Side-chain swaps in a nanobody against a DUF721 protein

The starting design is a nanobody that lies across the strands and neighbouring helices of its target, a DUF721 domain-containing protein from the Parcubacteria group. All structures and binding effects here are computed, not measured, and may be mistaken.

Target: MAMKSLGEILKKQMKQQAPGWKHVEASLVVEKTNDVLLEFFGVESKRFAQAVYFKERTISITCLSSVMAQEIKLNEKKIITAINNKLGGQTVEKVRYLA

Starting nanobody: QVQLVESGGGLVQPGGRLRLSCAASGFFRRNAWTQWYRQSPGTERELVAAIQHGDRWFDYGDSVKGRFTISRDNAKTTVYLEMNSLKPEDTATYYCSALEMFISYWGRGTQVTVSS

Computed backbone of the complex, before any changes:
Amino acid sequence: MAMKSLGEILKKQMKQQAPGWKHVEASLVVEKTNDVLLEFFGVESKRFAQAVYFKERTISITCLSSVMAQEIKLNEKKIITAINNKLGGQTVEKVRYLA
Amino acid sequence: QVQLVESGGGLVQPGGRLRLSCAASGFFRRNAWTQWYRQSPGTERELVAAIQHGDRWFDYGDSVKGRFTISRDNAKTTVYLEMNSLKPEDTATYYCSALEMFISYWGRGTQVTVSS
Repeated sequence: MAMKSLGEILKKQMKQQAPGWKHVEASLVVEKTNDVLLEFFGVESKRFAQAVYFKERTISITCLSSVMAQEIKLNEKKIITAINNKLGGQTVEKVRYLA
Repeated sequence: QVQLVESGGGLVQPGGRLRLSCAASGFFRRNAWTQWYRQSPGTERELVAAIQHGDRWFDYGDSVKGRFTISRDNAKTTVYLEMNSLKPEDTATYYCSALEMFISYWGRGTQVTVSS
């Protein structure tokens, strides 16, 4: 049985996100973020906010209303927690707001 | 019902160029998005590029930034991915996805193979 080199072990760890963070398909993160927005704000939120893509632990949400952007910002920690619960681990760290 | 059709994939040598097209059968509002994803066998689907249909916002995955360009033809509801300086690592099935009002649409994919 061949022992893996330290270099191979380090490459695998470096390809994964930081320890304690789960790697998840980006389109799934978008889907679950939109589910959470509906749960928090109801179907009316569809007219004013939508998660659009996920990159580098940051979910980008387009906001067409300053009121909706403010509501999401006020609940940002709760929303991130809810998203990560649906994904089964820590995946989203930040929200980026697009106008 | 909206359908997305990718085209423009193929076999190309390293350093080569390809242009992928994503044609929609209907029209999307300006706040809709089109995205390109790619997936190699045994890997998860990754974001390649995204564009808002009003052309205000766009972004790229880090591995393709500076080499790929996403753009949109407003007249034909077609989104393009210009792929330059292609590498063997870019070999994948490329999928077009559109997102409007929480509804996602996906194409069937087009294969890009970069090999000598």

Numbering runs sequentially along each chain rather than following an antibody scheme. The binder's CDR1 and CDR2 meet the target around Val52, Tyr53 and Leu98, while CDR3 runs past target Gln50 to the helices. Framework residues touch target Glu25 and Ser27. Every swap is in the binder and is made on the baseline, the best design so far.

W33M replaces a CDR1 tryptophan that packs on target Val52, Tyr53 and Leu98. True or false: this mutant and the baseline are predicted to bind about equally? False; the mutant fares far worse and has no reliable pose. A thin, flexible methionine probably cannot cover the hydrophobic patch as the broad ring does.

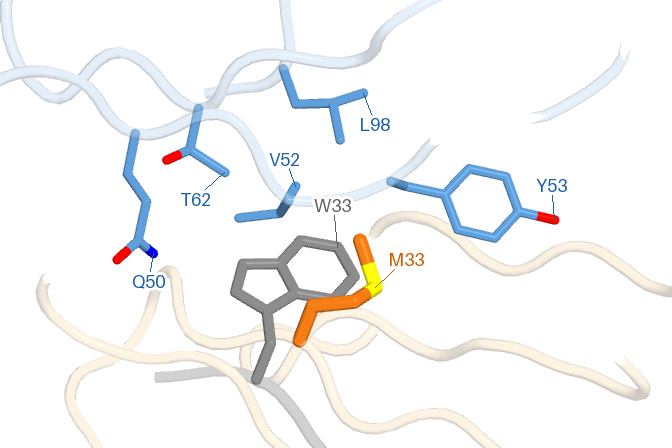
W33M near target Val52, Tyr53 and Leu98, with the old side chain gray, the new one orange and target residues blue. The close-ups each come from a single predicted structure, whose polar contacts are dashed; a bond that most other predictions lack is treated as absent in the text.

L99H and M101Y change CDR3, where Leu99 rests on target Gln50 and Val52, and Met101 touches target Lys46 and makes a backbone hydrogen bond to Gln50. What's the verdict? Unfavourable, with much weaker predicted binding. No convincing complex emerges. The rings may crowd the target's strand, though neither swap can be blamed individually.

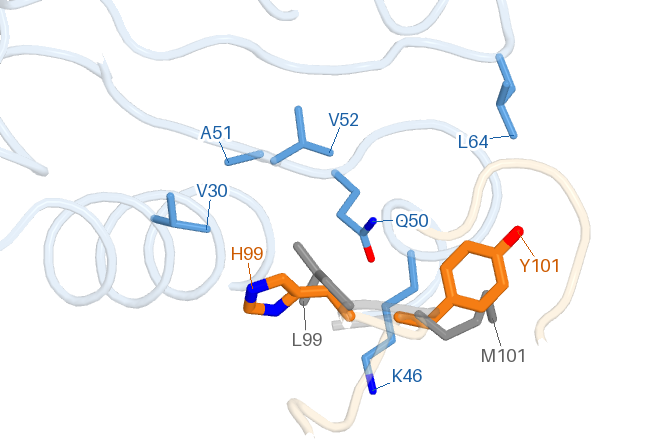
L99H and M101Y near target Lys46, Gln50 and Val52.

L99V and E100D shorten that same leucine and its neighbour, which only grazes target Gln50. Do they give better predicted affinity than the baseline? Yes, and both are carried forward. Val99 leaves target Val52 but packs on Gln50 and hydrogen-bonds to it through the backbone, while Asp100 remains marginal. Binder Trp33 gains target Thr62, binder Gln52 bonds to the backbone of target Ala99, and binder Asp62 pairs with target Lys55, although binder Trp57 and Phe102 each lose a hydrogen bond. The shorter pair may let the loop settle more comfortably.

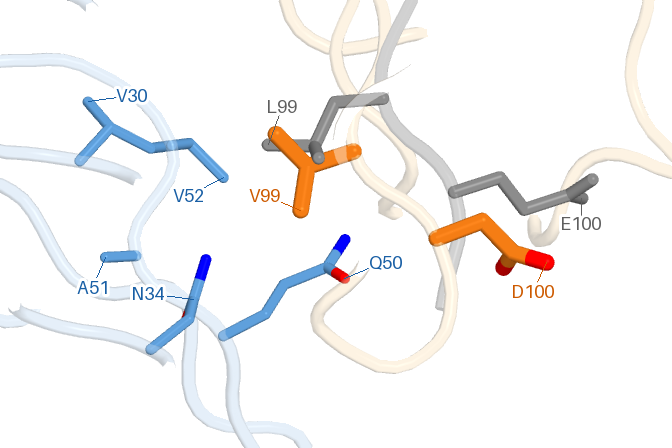
L99V and E100D near target Gln50 and Val52.

W57L and S104G alter CDR2's Trp57, lying on target Leu98, and CDR3's Ser104, lying on target Glu31. Is it true that predicted binding stays about equal? No, it is far worse. The binder shifts, Leu57 touches target Ala99 instead, and Gly104 makes no lasting contact. Binder Tyr37 also leaves target Ser27. Trimming two separate supports may unsettle the fit.

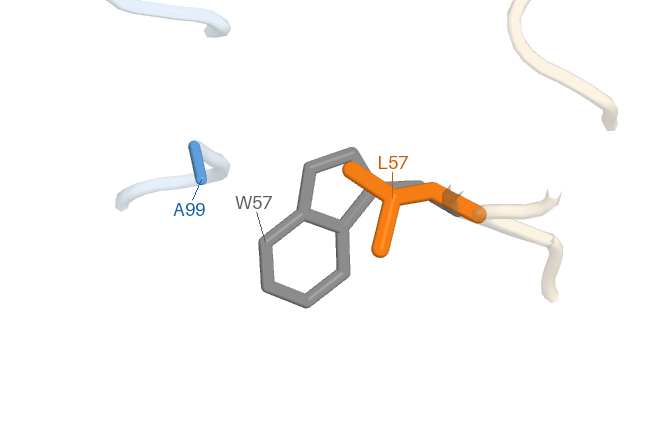
W57L beside target Ala99.

V99F and F102G change the valine on target Gln50 and a CDR3 phenylalanine nestled among target Asn34, Leu37, Leu38, Ser45, Lys46, Ala49 and Gln50. What's the verdict? Strongly unfavourable for predicted binding, with no dependable pose. The pair plausibly adds bulk where room is scarce while emptying a pocket.

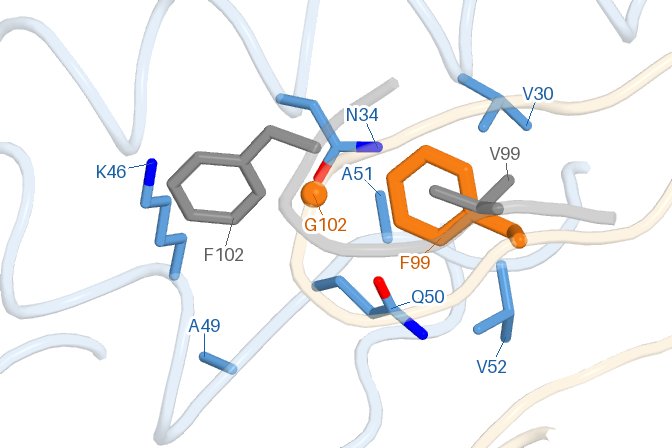
V99F and F102G near target Asn34, Lys46, Gln50 and Val52.

A50F enlarges a CDR2 alanine that sits against target Tyr53. Does predicted affinity improve? No, it is far poorer, and the binder cannot be placed with confidence. The alanine probably leaves space that the target's tyrosine needs.

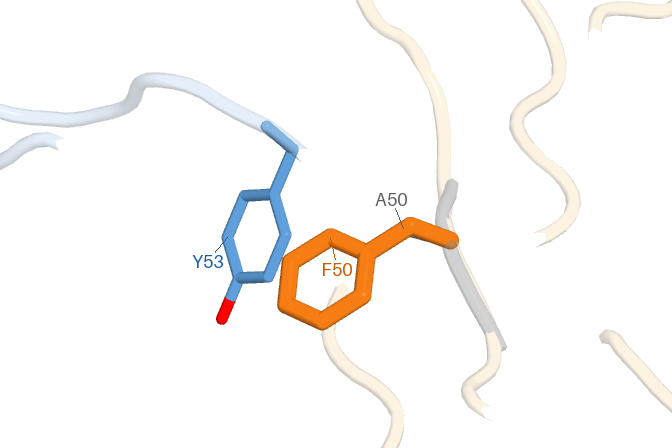
A50F beside target Tyr53.

N31R lengthens a CDR1 residue that touches target Leu64. True or false: mutant and baseline are expected to bind about equally? True, so the baseline stays. Arg31 keeps Leu64 and reaches target Ala99, but binder Trp57 leaves target Leu98 and binder Asp62 loses its salt bridge. Gains and losses may cancel.

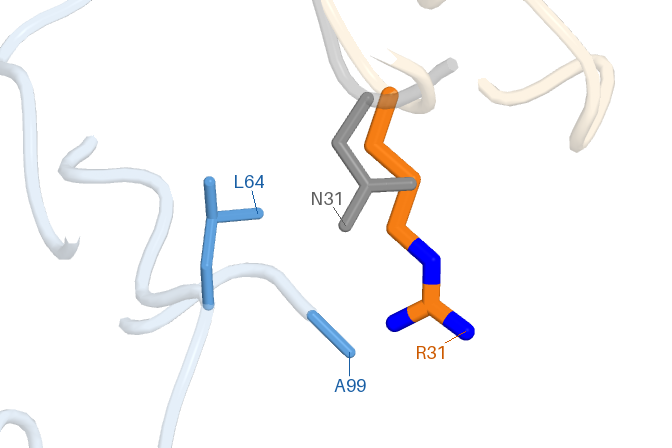
N31R near target Leu64 and Ala99.

N31R and F102I combine that swap by target Leu64 with a change to the ring in the pocket around target Leu38. What's the verdict? Unfavourable, with a large predicted loss. Arg31 bonds to the backbone of target Ala99. Ile102 gains a backbone bond to target Gln50 but misses target Leu37, Ser45 and Ala49. Since N31R alone is neutral, F102I is the likely cause: being hydrophobic does not seem to be enough here.

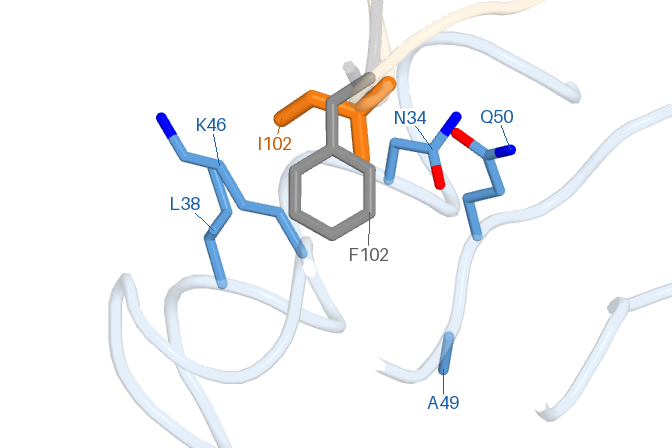
F102I near target Asn34, Leu38, Lys46, Ala49 and Gln50.

N31L and F102T revisit the residues on target Leu64 and in the pocket. Is predicted affinity better than the baseline's? No, far poorer, with no trustworthy pose. A small, polar threonine seems ill suited to the pocket's leucines, but the part played by Leu31 is unresolved.

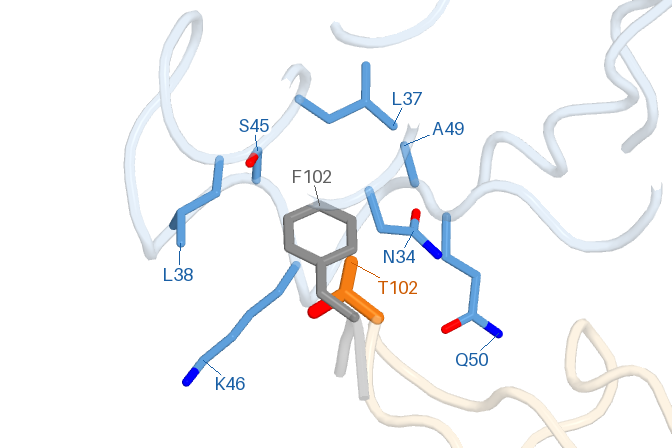
F102T near target Asn34, Leu37, Leu38 and Lys46.

Q52S and M101D replace CDR2's Gln52, bonded to the backbone of target Ala99, and Met101, which lies on target Lys46 and Arg47 with its backbone bonded to Gln50. Is the claim of equal predicted binding true? It is false; the mutant is far worse. Asp101 keeps the backbone bond and forms a salt bridge with Lys46, but loses the methionine's packing, and Ser52 has no steady partner. An exposed charge pair may be poor compensation for those losses.

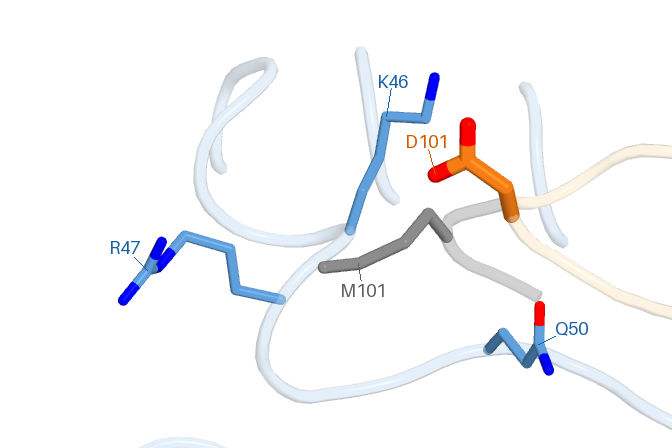
M101D near target Lys46, Arg47 and Gln50.

F102L and S104R change the pocket ring and the serine on target Glu31. What's the verdict? Predicted binding weakens greatly, and no clear pose remains. Arginine might seem a match for the glutamate, but it could be too bulky, or leucine could fit the pocket poorly.

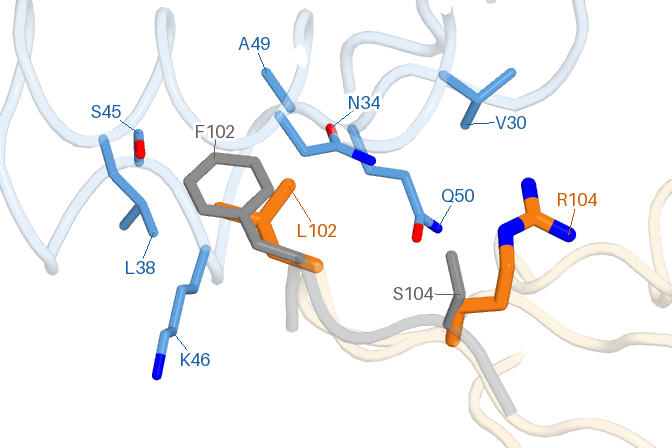
F102L and S104R near target Val30, Asn34, Leu38 and Lys46.

V99P replaces the valine that packs on target Gln50 and bonds to it through the backbone. Does it raise predicted affinity? No, affinity falls steeply, with no credible pose. Proline restricts the backbone and lacks an amide hydrogen, and either feature could disturb CDR3's fit along the strand.

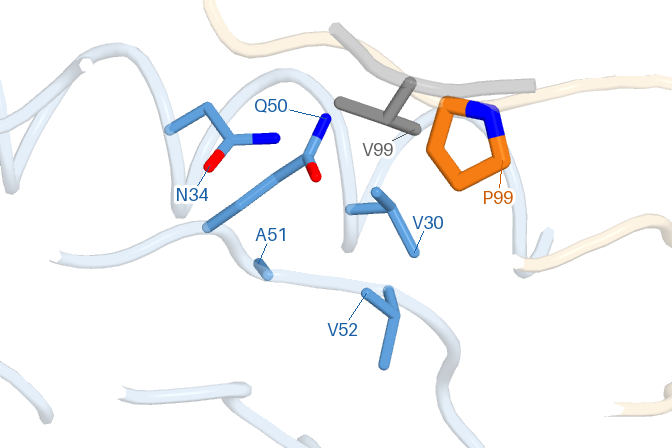
V99P near target Gln50, Ala51 and Val52.

D100Q and F102G alter the aspartate grazing target Gln50 and the pocket ring. True or false: predicted binding is about unchanged? False; it is worse. Gln100 stays peripheral, and Gly102 offers only a backbone bond to Gln50. Lost packing is the likely cost, though the contacts do not explain why this mutant suffers less than those with isoleucine or leucine there.

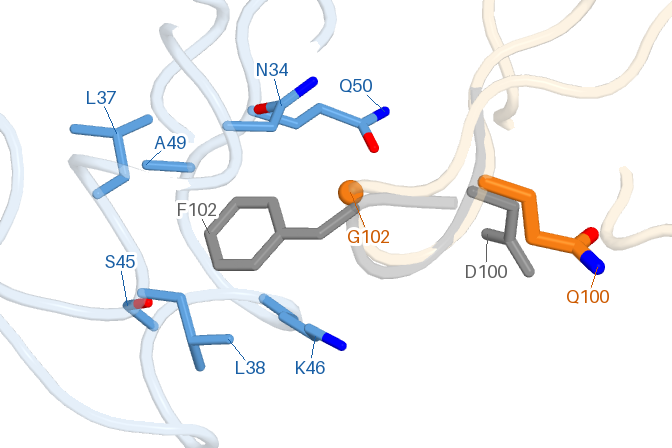
D100Q and F102G near target Leu38, Lys46 and Gln50.

Q35L and W57I replace CDR1's Gln35, hydrogen-bonded to the backbone of target Val52, and the tryptophan on target Leu98. What's the verdict? Very unfavourable in the prediction, with no settled pose. Leucine's side chain cannot make that bond and may leave a backbone group buried without a partner, while isoleucine offers less surface than tryptophan. Either could matter.

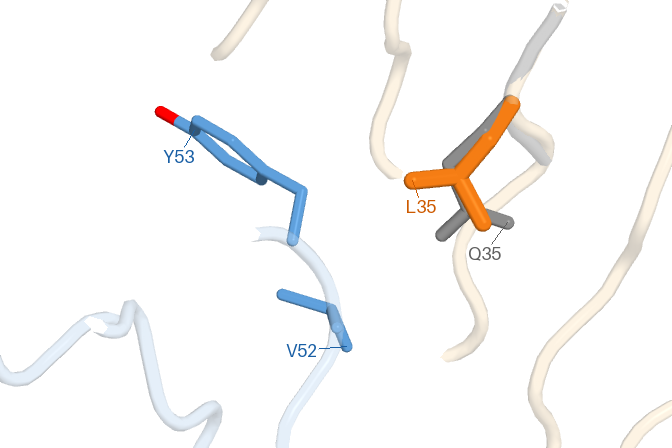
Q35L near target Val52 and Tyr53.

R29K and D59S change CDR1's Arg29, hydrogen-bonded to target Gln50, and CDR2's Asp59, which bonds to target Tyr53 and forms salt bridges with target Lys55 and Arg96. Is better affinity predicted? No, far poorer, and the placement is unreliable. Removing the acid from a basic patch is a plausible cause, although the swaps are not separated.

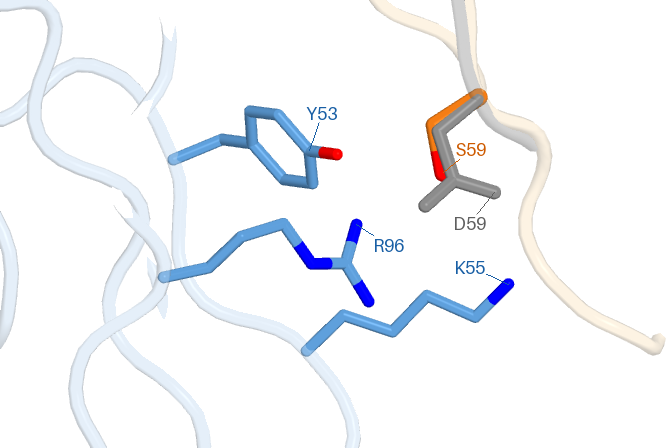
D59S near target Tyr53, Lys55 and Arg96.

R29I on its own replaces the arginine bonded to target Gln50. True or false: mutant and baseline are predicted to bind about equally? False; the mutant binds better in the model and becomes the baseline. Ile29 packs on target Arg47, Gln50 and Leu64. Binder Phe28 also reaches Arg47, while binder Asn31 leaves Leu64. Nonpolar packing, and the removal of a positive charge near target Lys46 and Arg47, probably outweigh the lost hydrogen bond.

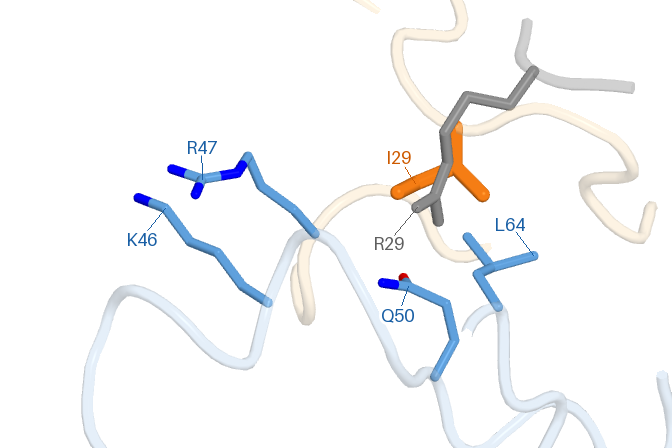
R29I near target Lys46, Arg47, Gln50 and Leu64.

F102W and S104H enlarge the pocket ring and the serine on target Glu31. What's the verdict? Unfavourable, with far weaker predicted binding. Trp102 keeps most pocket contacts and bonds to target Asn34 and the Ala49 backbone, while His104 touches target Ser27 and Val30. Yet binder Ile29 and Val99 both lose their packing on target Gln50, so the added bulk may pry the loops away.

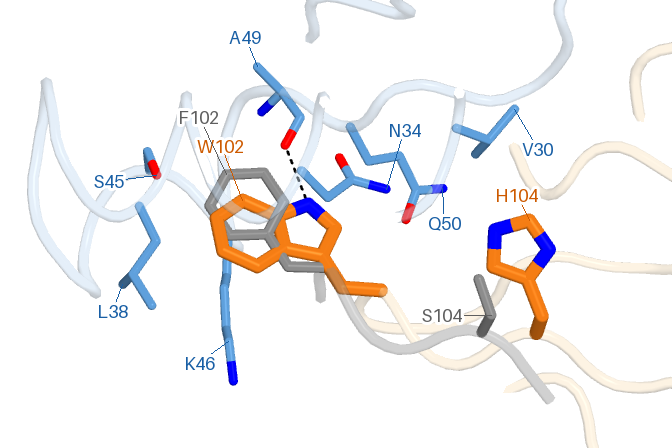
F102W and S104H near target Val30, Asn34, Leu38 and Ala49.

Q52Y replaces the glutamine bonded to the backbone of target Ala99. Does predicted affinity improve? No, it is far poorer, with no convincing pose. A rigid ring probably cannot reproduce that bond in the space available.

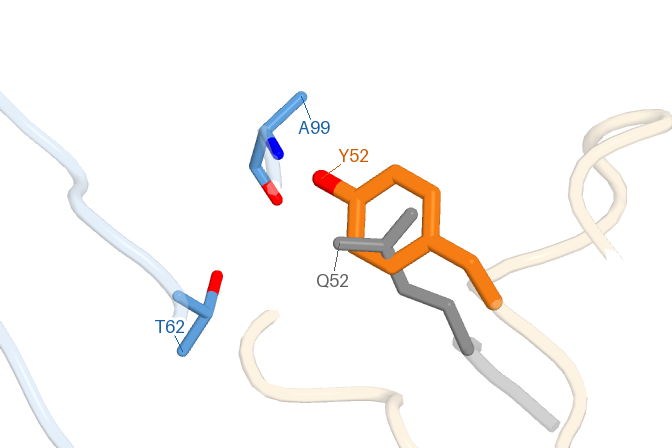
Q52Y near target Thr62 and Ala99.

The best design overall carries L99V, E100D and R29I. It has a confidently modelled interface and is predicted to bind far better than the start.

Final nanobody: QVQLVESGGGLVQPGGRLRLSCAASGFFIRNAWTQWYRQSPGTERELVAAIQHGDRWFDYGDSVKGRFTISRDNAKTTVYLEMNSLKPEDTATYYCSAVDMFISYWGRGTQVTVSS

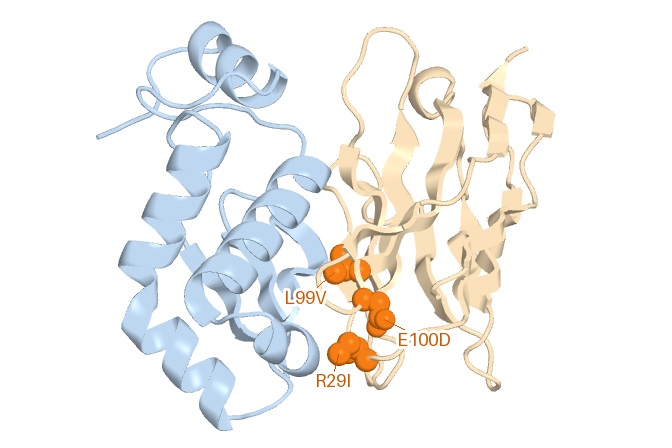
The final complex, with the target pale blue, the binder pale orange and side chains that differ from the start as orange spheres.

Against this target, the predictions favor a broad ring at binder position 33 over target Val52, Tyr53 and Leu98, a small residue at 50 against target Tyr53, and a branched hydrophobe at 29 against target Arg47, Gln50 and Leu64. In CDR3 they favor compact Val99 on target Gln50, together with Asp100, and phenylalanine at 102 in the pocket by target Leu37 and Leu38. Binder Gln52 appears to suit the target's backbone at Ala99. Paired swaps argue, less directly, for keeping binder Gln35 at the strand backbone, Asp59 at the basic patch, and Trp57, Met101 and Ser104. Position 31 tolerates arginine without gain. The predictions disfavor large rings at 50 or 52, proline at 99, and trading a well-fitted side chain for extra polar contacts.